# Side-chain swaps in a nanobody against ribosomal protein uL14

The target was uL14, a protein of the large ribosomal subunit.

Target sequence: MAAARGRGGQVGTKAKVSLGLPVGAVMNCADNSGAKNLYTIACFGIKGHLSKLPSASIGDMILCSVKKGSPKLRKKVLQAIVIRQRRPWRRRDGVFIYFEDNAGVIANPKGEMKGSQITGPVAKECADIWPKVASNAGSVV

The binder was a 115-residue nanobody, which began as: QVQLQESGGGLVQAGGSLRLSCAVSGIIISDYMLYWYRQAPGKQRELVAIIIAGDFTYYADSAKGRFTISRDNTKNTVYLQMDNLKPEDTAVYYCNADDNYDDYWGQGTQVTVSS

Backbone model:
Amino acid sequence: MAAARGRGGQVGTKAKVSLGLPVGAVMNCADNSGAKNLYTIACFGIKGHLSKLPSASIGDMILCSVKKGSPKLRKKVLQAIVIRQRRPWRRRDGVFIYFEDNAGVIANPKGEMKGSQITGPVAKECADIWPKVASNAGSVV
Amino acid sequence: QVQLQESGGGLVQAGGSLRLSCAVSGIIISDYMLYWYRQAPGKQRELVAIIIAGDFTYYADSAKGRFTISRDNTKNTVYLQMDNLKPEDTAVYYCNADDNYDDYWGQGTQVTVSS
């Protein structure tokens, strides 16, 4: 198990993770909001800059649209947090880890989820950053 | 009672500029994702710009380089600066505040760009 660096997993503190989700990528929506997938429109990381990032990794916020799901959700651009990625990354203990899918959950800027349940595991790097996501996670890997 | 009131629309010649304002009461805008949308006749409503916490901004391709979203939390007001306007920008512009739970819309302000 990799340990968080610094003063604990507060928002704005994130270990380096390989970027696995470019703009245009589609991921599963792992929450129970009614969205089935999330199309990545823009990547801002946890703390943005004047220019947007080309890709996202676990724990990052993205702007997204829902391409499959309830009609209400498909009408707006939404914000989401990436909870799983297929692209492997190295944890501080030297272990490489990856998930079988790319997945996100719809959340507001404070990290409060629209849904109340998460299907499948949440990466520890994401859970360390986003307490509200961690509280809805059934497992953290 | 929550109210979003857009102003600053009007008729402008192509190449001109307008600044839209959205005065907000009943909520604190710093807690919300803030949007400008627009809808031209016969078209679906489309995103123009977003500003979120930490003043991160995003622009639709049609708005990039010409439009600037901003906010003033002390006045509880959202702005859209529109420069180098084109006839294709003619639409009703809507201000929207959304925190995934509550979703508030203004009534819109007409922007008309003549050639």

Numbering runs sequentially along each chain and follows no antibody scheme. The site on uL14 combined strands bearing nonpolar residues, including I41, F44, L63, L78 and I106, with loops bearing lysines, including K47, K52, K76, K110 and K114. All structures and binding effects described here were computed, not measured.

The nanobody met this site through its three binding loops. CDR1 lay against target K76, V77, Q79, P109 and K110, CDR2 covered the area around target F44 and L63, and CDR3 reached target K76 and the stretch from A107 to K114. Each mutant was made from, and compared with, the template, meaning the best design up to that point.

## I to V at position 52

I to V at position 52 of the binder: predicted binding went up relative to the starting template. This CDR2 isoleucine had only grazed target Q79, whereas valine packed against target F44. Valine is similarly branched and nonpolar but one carbon smaller, which may have let the loop settle closer to the aromatic ring. The swap was carried forward.

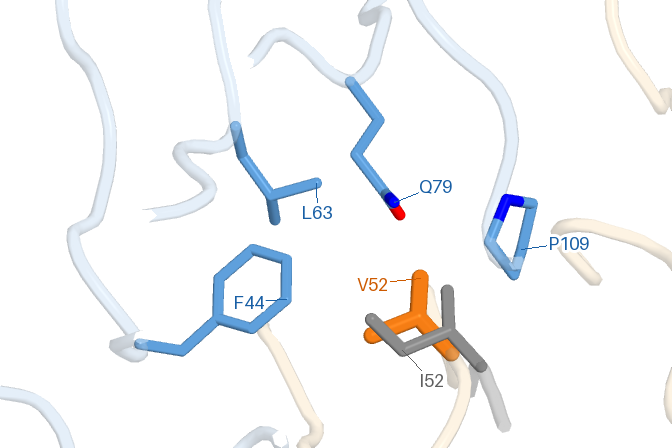
I to V at position 52 near target F44, L63 and Q79, with the old side chain gray, the new one orange and target residues blue. In every panel, a dashed line is a polar contact in that particular model; the text follows the consensus of the predictions, so the two can differ.

## F to T at position 56

The mutant with F to T at position 56 was a weaker predicted binder than the template. The CDR2 phenylalanine had lain against target A42, F44, G48, H49, S51 and K52. Threonine packed only on F44 and H49, while hydrogen bonding to the target backbone at G48, H49 and L50. Those bonds apparently could not repay the loss of the broad ring, and phenylalanine stayed.

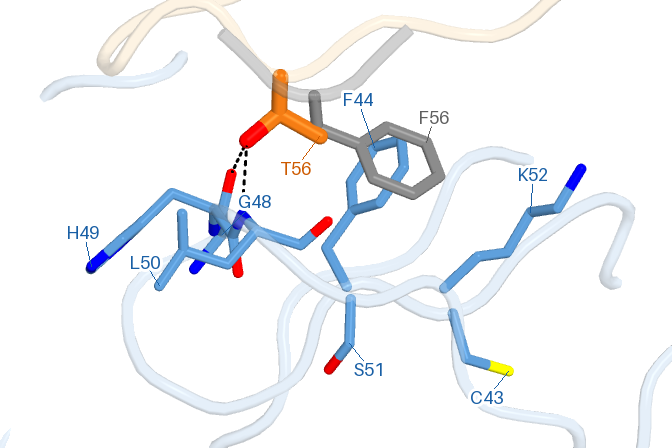
F to T at position 56, with target F44 and G48 through K52.

## F to R at position 56

For F to R at position 56, the computed call was that binding went down. Arginine hydrogen bonded to the backbone of target F44 and H49 and rested against both and L50, but gave up the ring's contacts with A42, G48, S51 and K52. A positive charge may also have been unwelcome among the target's lysines. The swap was dropped.

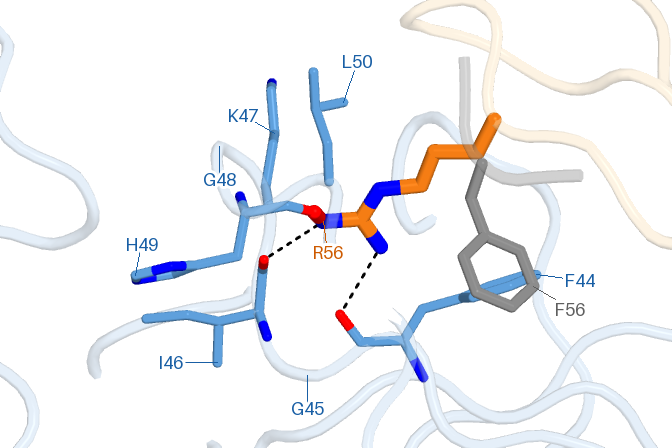
F to R at position 56, with target F44 through L50.

## G to E at position 54

G to E at position 54 was expected to leave the complex about as stable as before. The CDR2 glycine had brushed target K47, G48 and L50, and glutamate merely skimmed K47 and G48. It formed no salt bridge with the lysine, a reminder that neighbouring opposite charges need not pair. The template kept its glycine.

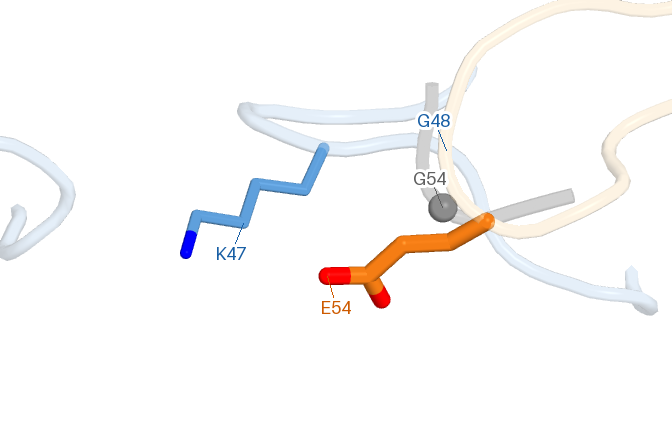
G to E at position 54, with target K47 and G48.

## F to Y at position 56

When F to Y at position 56 went into the binder, predicted affinity fell. Tyrosine held on to target F44 and K52 but lost A42, G48, H49 and S51. It differs from phenylalanine by a single hydroxyl, whose need for room and a polar partner may have shifted the ring. Phenylalanine was retained.

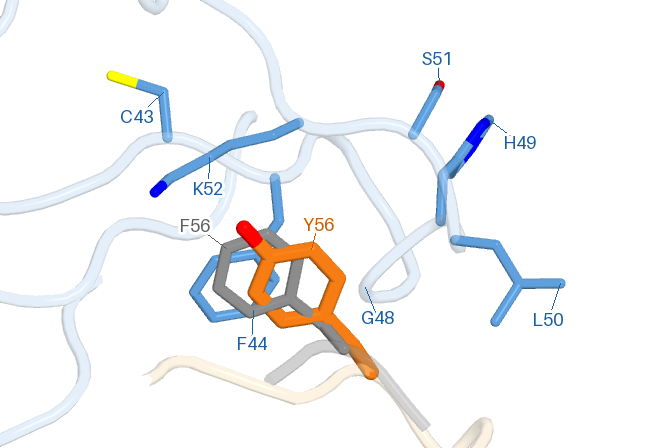
F to Y at position 56, with target F44, H49, S51 and K52.

## N to L at position 100

The computed verdict on N to L at position 100 was strongly beneficial. The CDR3 asparagine had hydrogen bonded to the backbone of target A107 and packed against N108 and K114. Leucine gave up that bond but added packing on I106 and A107, keeping the other contacts and its own backbone hydrogen bond to K114.

Elsewhere, binder M33, V52 and F56 gained contacts with target L78, Q79 and L63, respectively. Covering nonpolar surface near target I106 was probably worth more than a hydrogen bond that water could also supply. This mutant became the template.

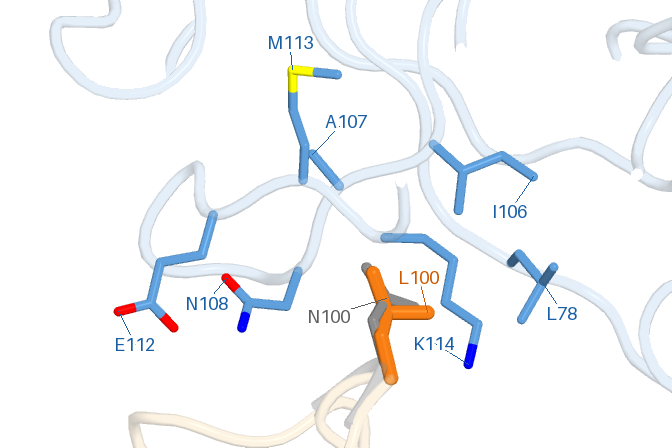
N to L at position 100, with target I106, A107, N108 and K114.

## L to M at position 34

L to M at position 34 of the binder: modelled binding stayed essentially flat. Neither side chain made a lasting target contact from this CDR1 position, so exchanging similar nonpolar residues presumably changed little at the interface. Leucine remained.

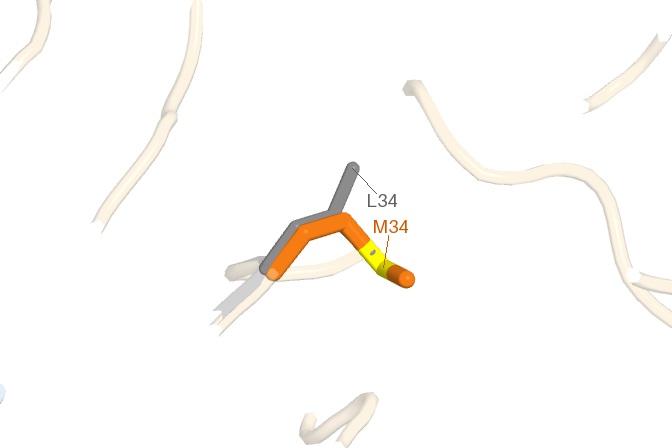
L to M at position 34, with no target residue close enough to draw.

## Y to F at position 101

The mutant with Y to F at position 101 was much the same as the template in predicted binding. Both CDR3 rings rested on target E112, but removing the hydroxyl removed a hydrogen bond to the backbone of target M113. That bond seemed to contribute little on balance. The swap was not kept.

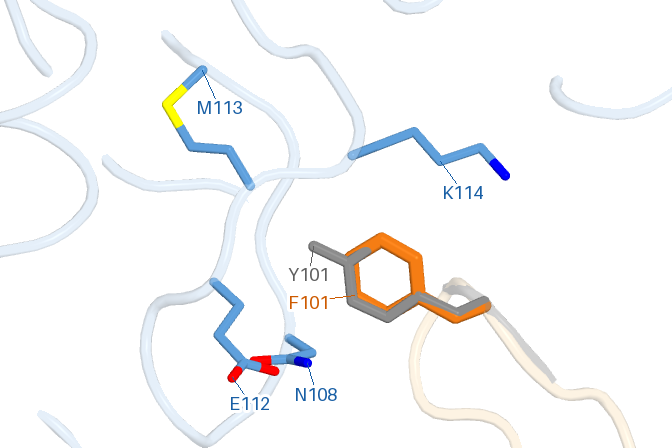
Y to F at position 101, with target E112, M113 and K114.

## Y to V at position 58

The call for Y to V at position 58 was a drop in predicted binding. The CDR2 tyrosine had spanned target I41 and L63, while valine reached only L63, and binder F56 lost its own contact with that leucine. Valine was probably too short to cover this nonpolar strand surface, and tyrosine stayed.

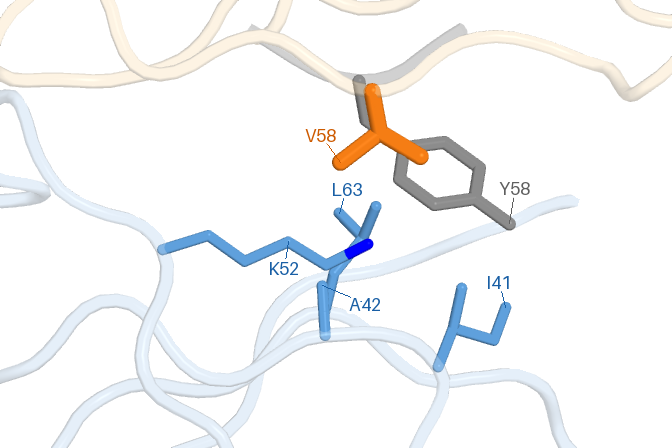
Y to V at position 58, with target I41, A42 and L63.

## Y to R at position 32

Y to R at position 32 was expected to weaken the complex. Both residues only grazed target P109 from CDR1, so direct contacts did not explain the result. Binder D31 gained a salt bridge with target K110, but the losses included the backbone hydrogen bond from binder D99 to target N108, suggesting an indirect effect on the loops. The swap was set aside.

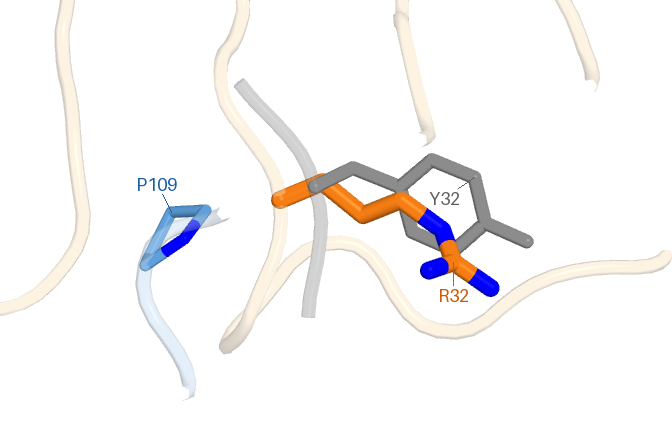
Y to R at position 32, with target P109.

## L to W at position 100

With L to W at position 100 in the binder, predicted affinity fell sharply. Tryptophan kept target N108 and K114 and reached M113, but lost I106 and A107, the very packing that leucine had added. Binder M33 and F56 also lost contacts. The double ring was probably too bulky to sit where leucine had, and leucine was retained.

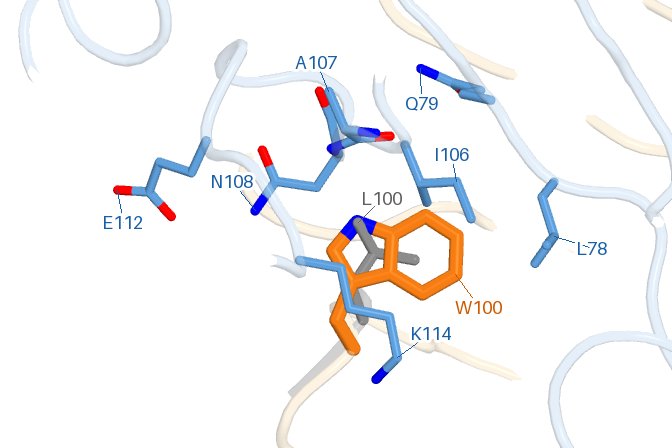
L to W at position 100, with target I106, A107, N108 and K114.

## F to I at position 56

F to I at position 56 was judged detrimental to predicted binding. In this template, phenylalanine touched target A42, F44, S51, K52 and L63, whereas isoleucine held only F44. Binder I50 picked up target L63, evidently without making up the difference. Nonpolar character alone seemed insufficient without the ring's flat shape and reach, and the template was unchanged.

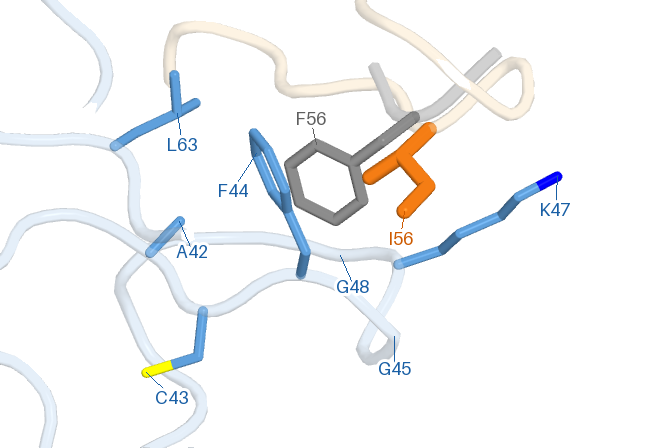
F to I at position 56, with target A42, F44 and L63.

## Y to S at position 35

Y to S at position 35 of the binder: computed binding went far down. The CDR1 tyrosine had lain against target K76 and hydrogen bonded to the backbone of V77. Serine made no stable contact, and binder N96 also lost its hydrogen bond to target K76. Serine has a hydroxyl too, but presumably held it too far from the target. The swap was discarded.

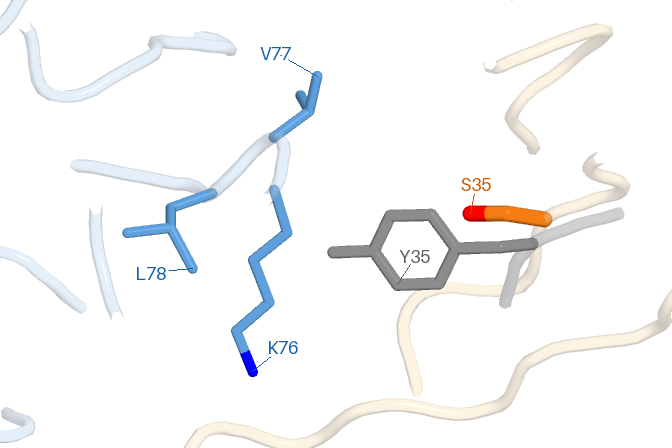
Y to S at position 35, with target K76, V77 and L78.

## G to F at position 54

The mutant with G to F at position 54 was a stronger predicted binder than the template. Glycine had made a backbone-to-backbone hydrogen bond with target K47 in this template. Phenylalanine traded it for packing on target F44, I46 and K47. Binder V52 also gained target L63, and the backbone of binder A53 hydrogen bonded to target Q79. The ring likely covered nonpolar surface that neither glycine nor glutamate could use. The swap was carried forward.

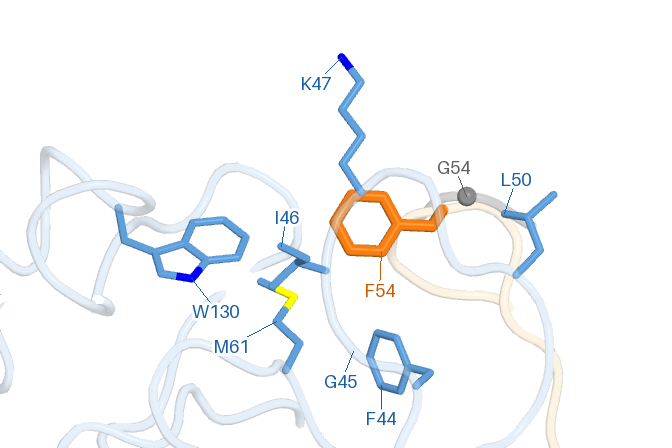
G to F at position 54, with target F44, I46 and K47.

## Y to Q at position 35

For Y to Q at position 35, the call was a steep fall in predicted binding. Glutamine scarcely reached target V77, reproducing neither tyrosine's hydrogen bond there nor its packing on K76. As with serine, binder M33 lost touch with target P109. The position seemed to need both a ring and a well-placed polar tip, and tyrosine stayed.

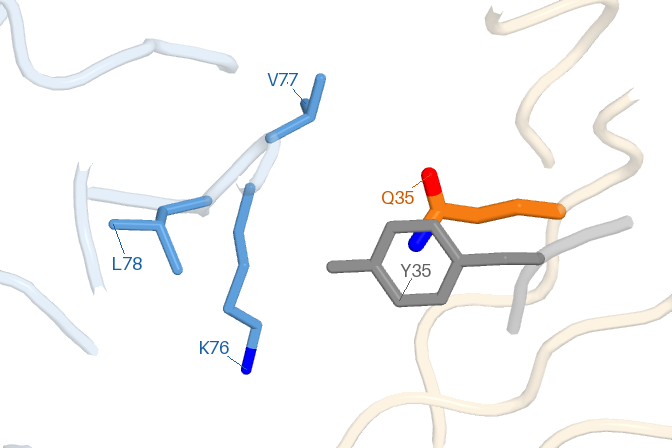
Y to Q at position 35, with target K76, V77 and L78.

## M to Y at position 33

M to Y at position 33 was expected to weaken the complex greatly. Tyrosine kept the CDR1 methionine's contacts with target L78, Q79 and P109, added N108, and hydrogen bonded to the backbone of Q79 and A107. However, binder Y35 and D98 both stopped packing against target K76. The rigid ring may have won its contacts at its neighbours' expense, where flexible methionine had accommodated them. Methionine was kept.

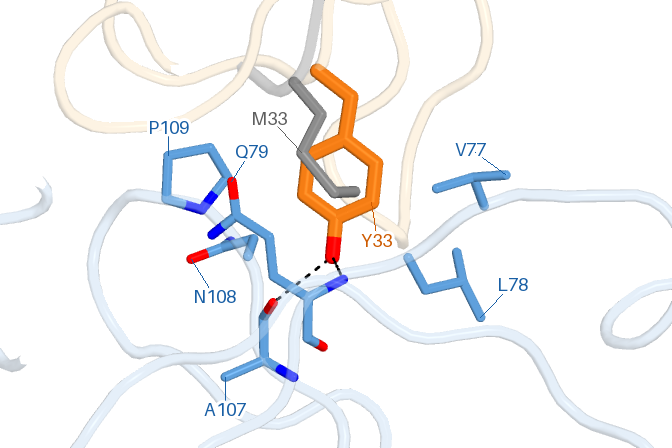
M to Y at position 33, with target L78, Q79, A107 and P109.

## Y to L at position 32

When Y to L at position 32 was introduced, modelled affinity dropped steeply. Leucine, like tyrosine, only brushed target P109, which left the outcome unexplained locally. Despite some gains elsewhere, CDR3 suffered: binder D99 lost its backbone hydrogen bond to target N108, and binder L100 and Y101 lost target I106 and E112, respectively. The tyrosine may have helped hold CDR3 in position, and it was retained.

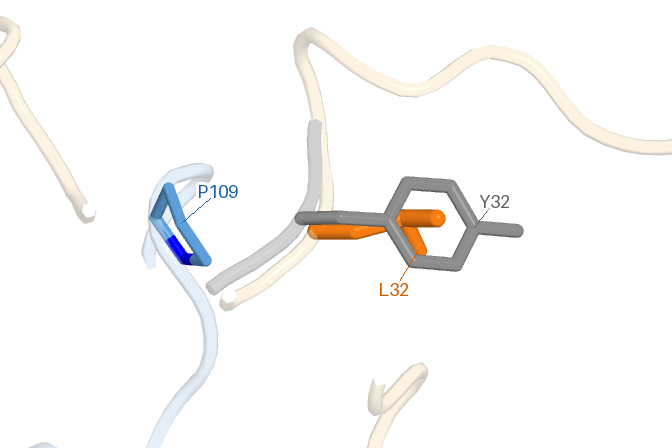
Y to L at position 32, with target P109.

## The resulting design

The best design carried I to V at position 52, G to F at position 54 and N to L at position 100. It was predicted to bind far better than the starting nanobody, and its interface was modelled with confidence.

Final sequence: QVQLQESGGGLVQAGGSLRLSCAVSGIIISDYMLYWYRQAPGKQRELVAIIVAFDFTYYADSAKGRFTISRDNTKNTVYLQMDNLKPEDTAVYYCNADDLYDDYWGQGTQVTVSS

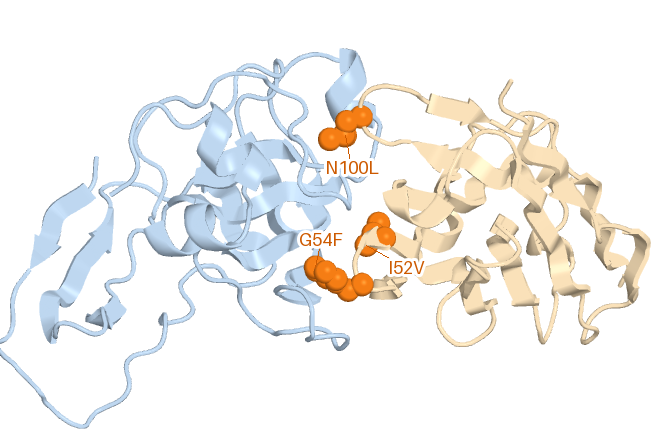
The final complex, with the target pale blue, the binder pale orange and the side chains that differ from the start as orange spheres.

## What uL14 wanted from a binder

In CDR2, the predictions favored closely fitted nonpolar side chains around target F44 and L63: valine at binder position 52, phenylalanine at 54 and 56, and the reach of tyrosine at 58. In CDR3, they favored leucine at 100 against target I106 and A107, over both polar asparagine and bulky tryptophan.

In CDR1, they favored flexible methionine at 33 and tyrosine at 35, which engaged target K76 and V77. Binder D98 and D103 formed salt bridges with that lysine, although no mutant tested them. Binder Y32 was preferred despite its faint target contact, while methionine at 34 and phenylalanine at 101 were tolerated without benefit.

The predictions argued against shrinking the rings at binder positions 35 and 58, replacing F56 even with tyrosine, or adding bulk at 33 and 100. New hydrogen bonds did not rescue swaps that gave up established packing. The favored side chains covered the target's nonpolar surface while leaving their neighbours' contacts intact.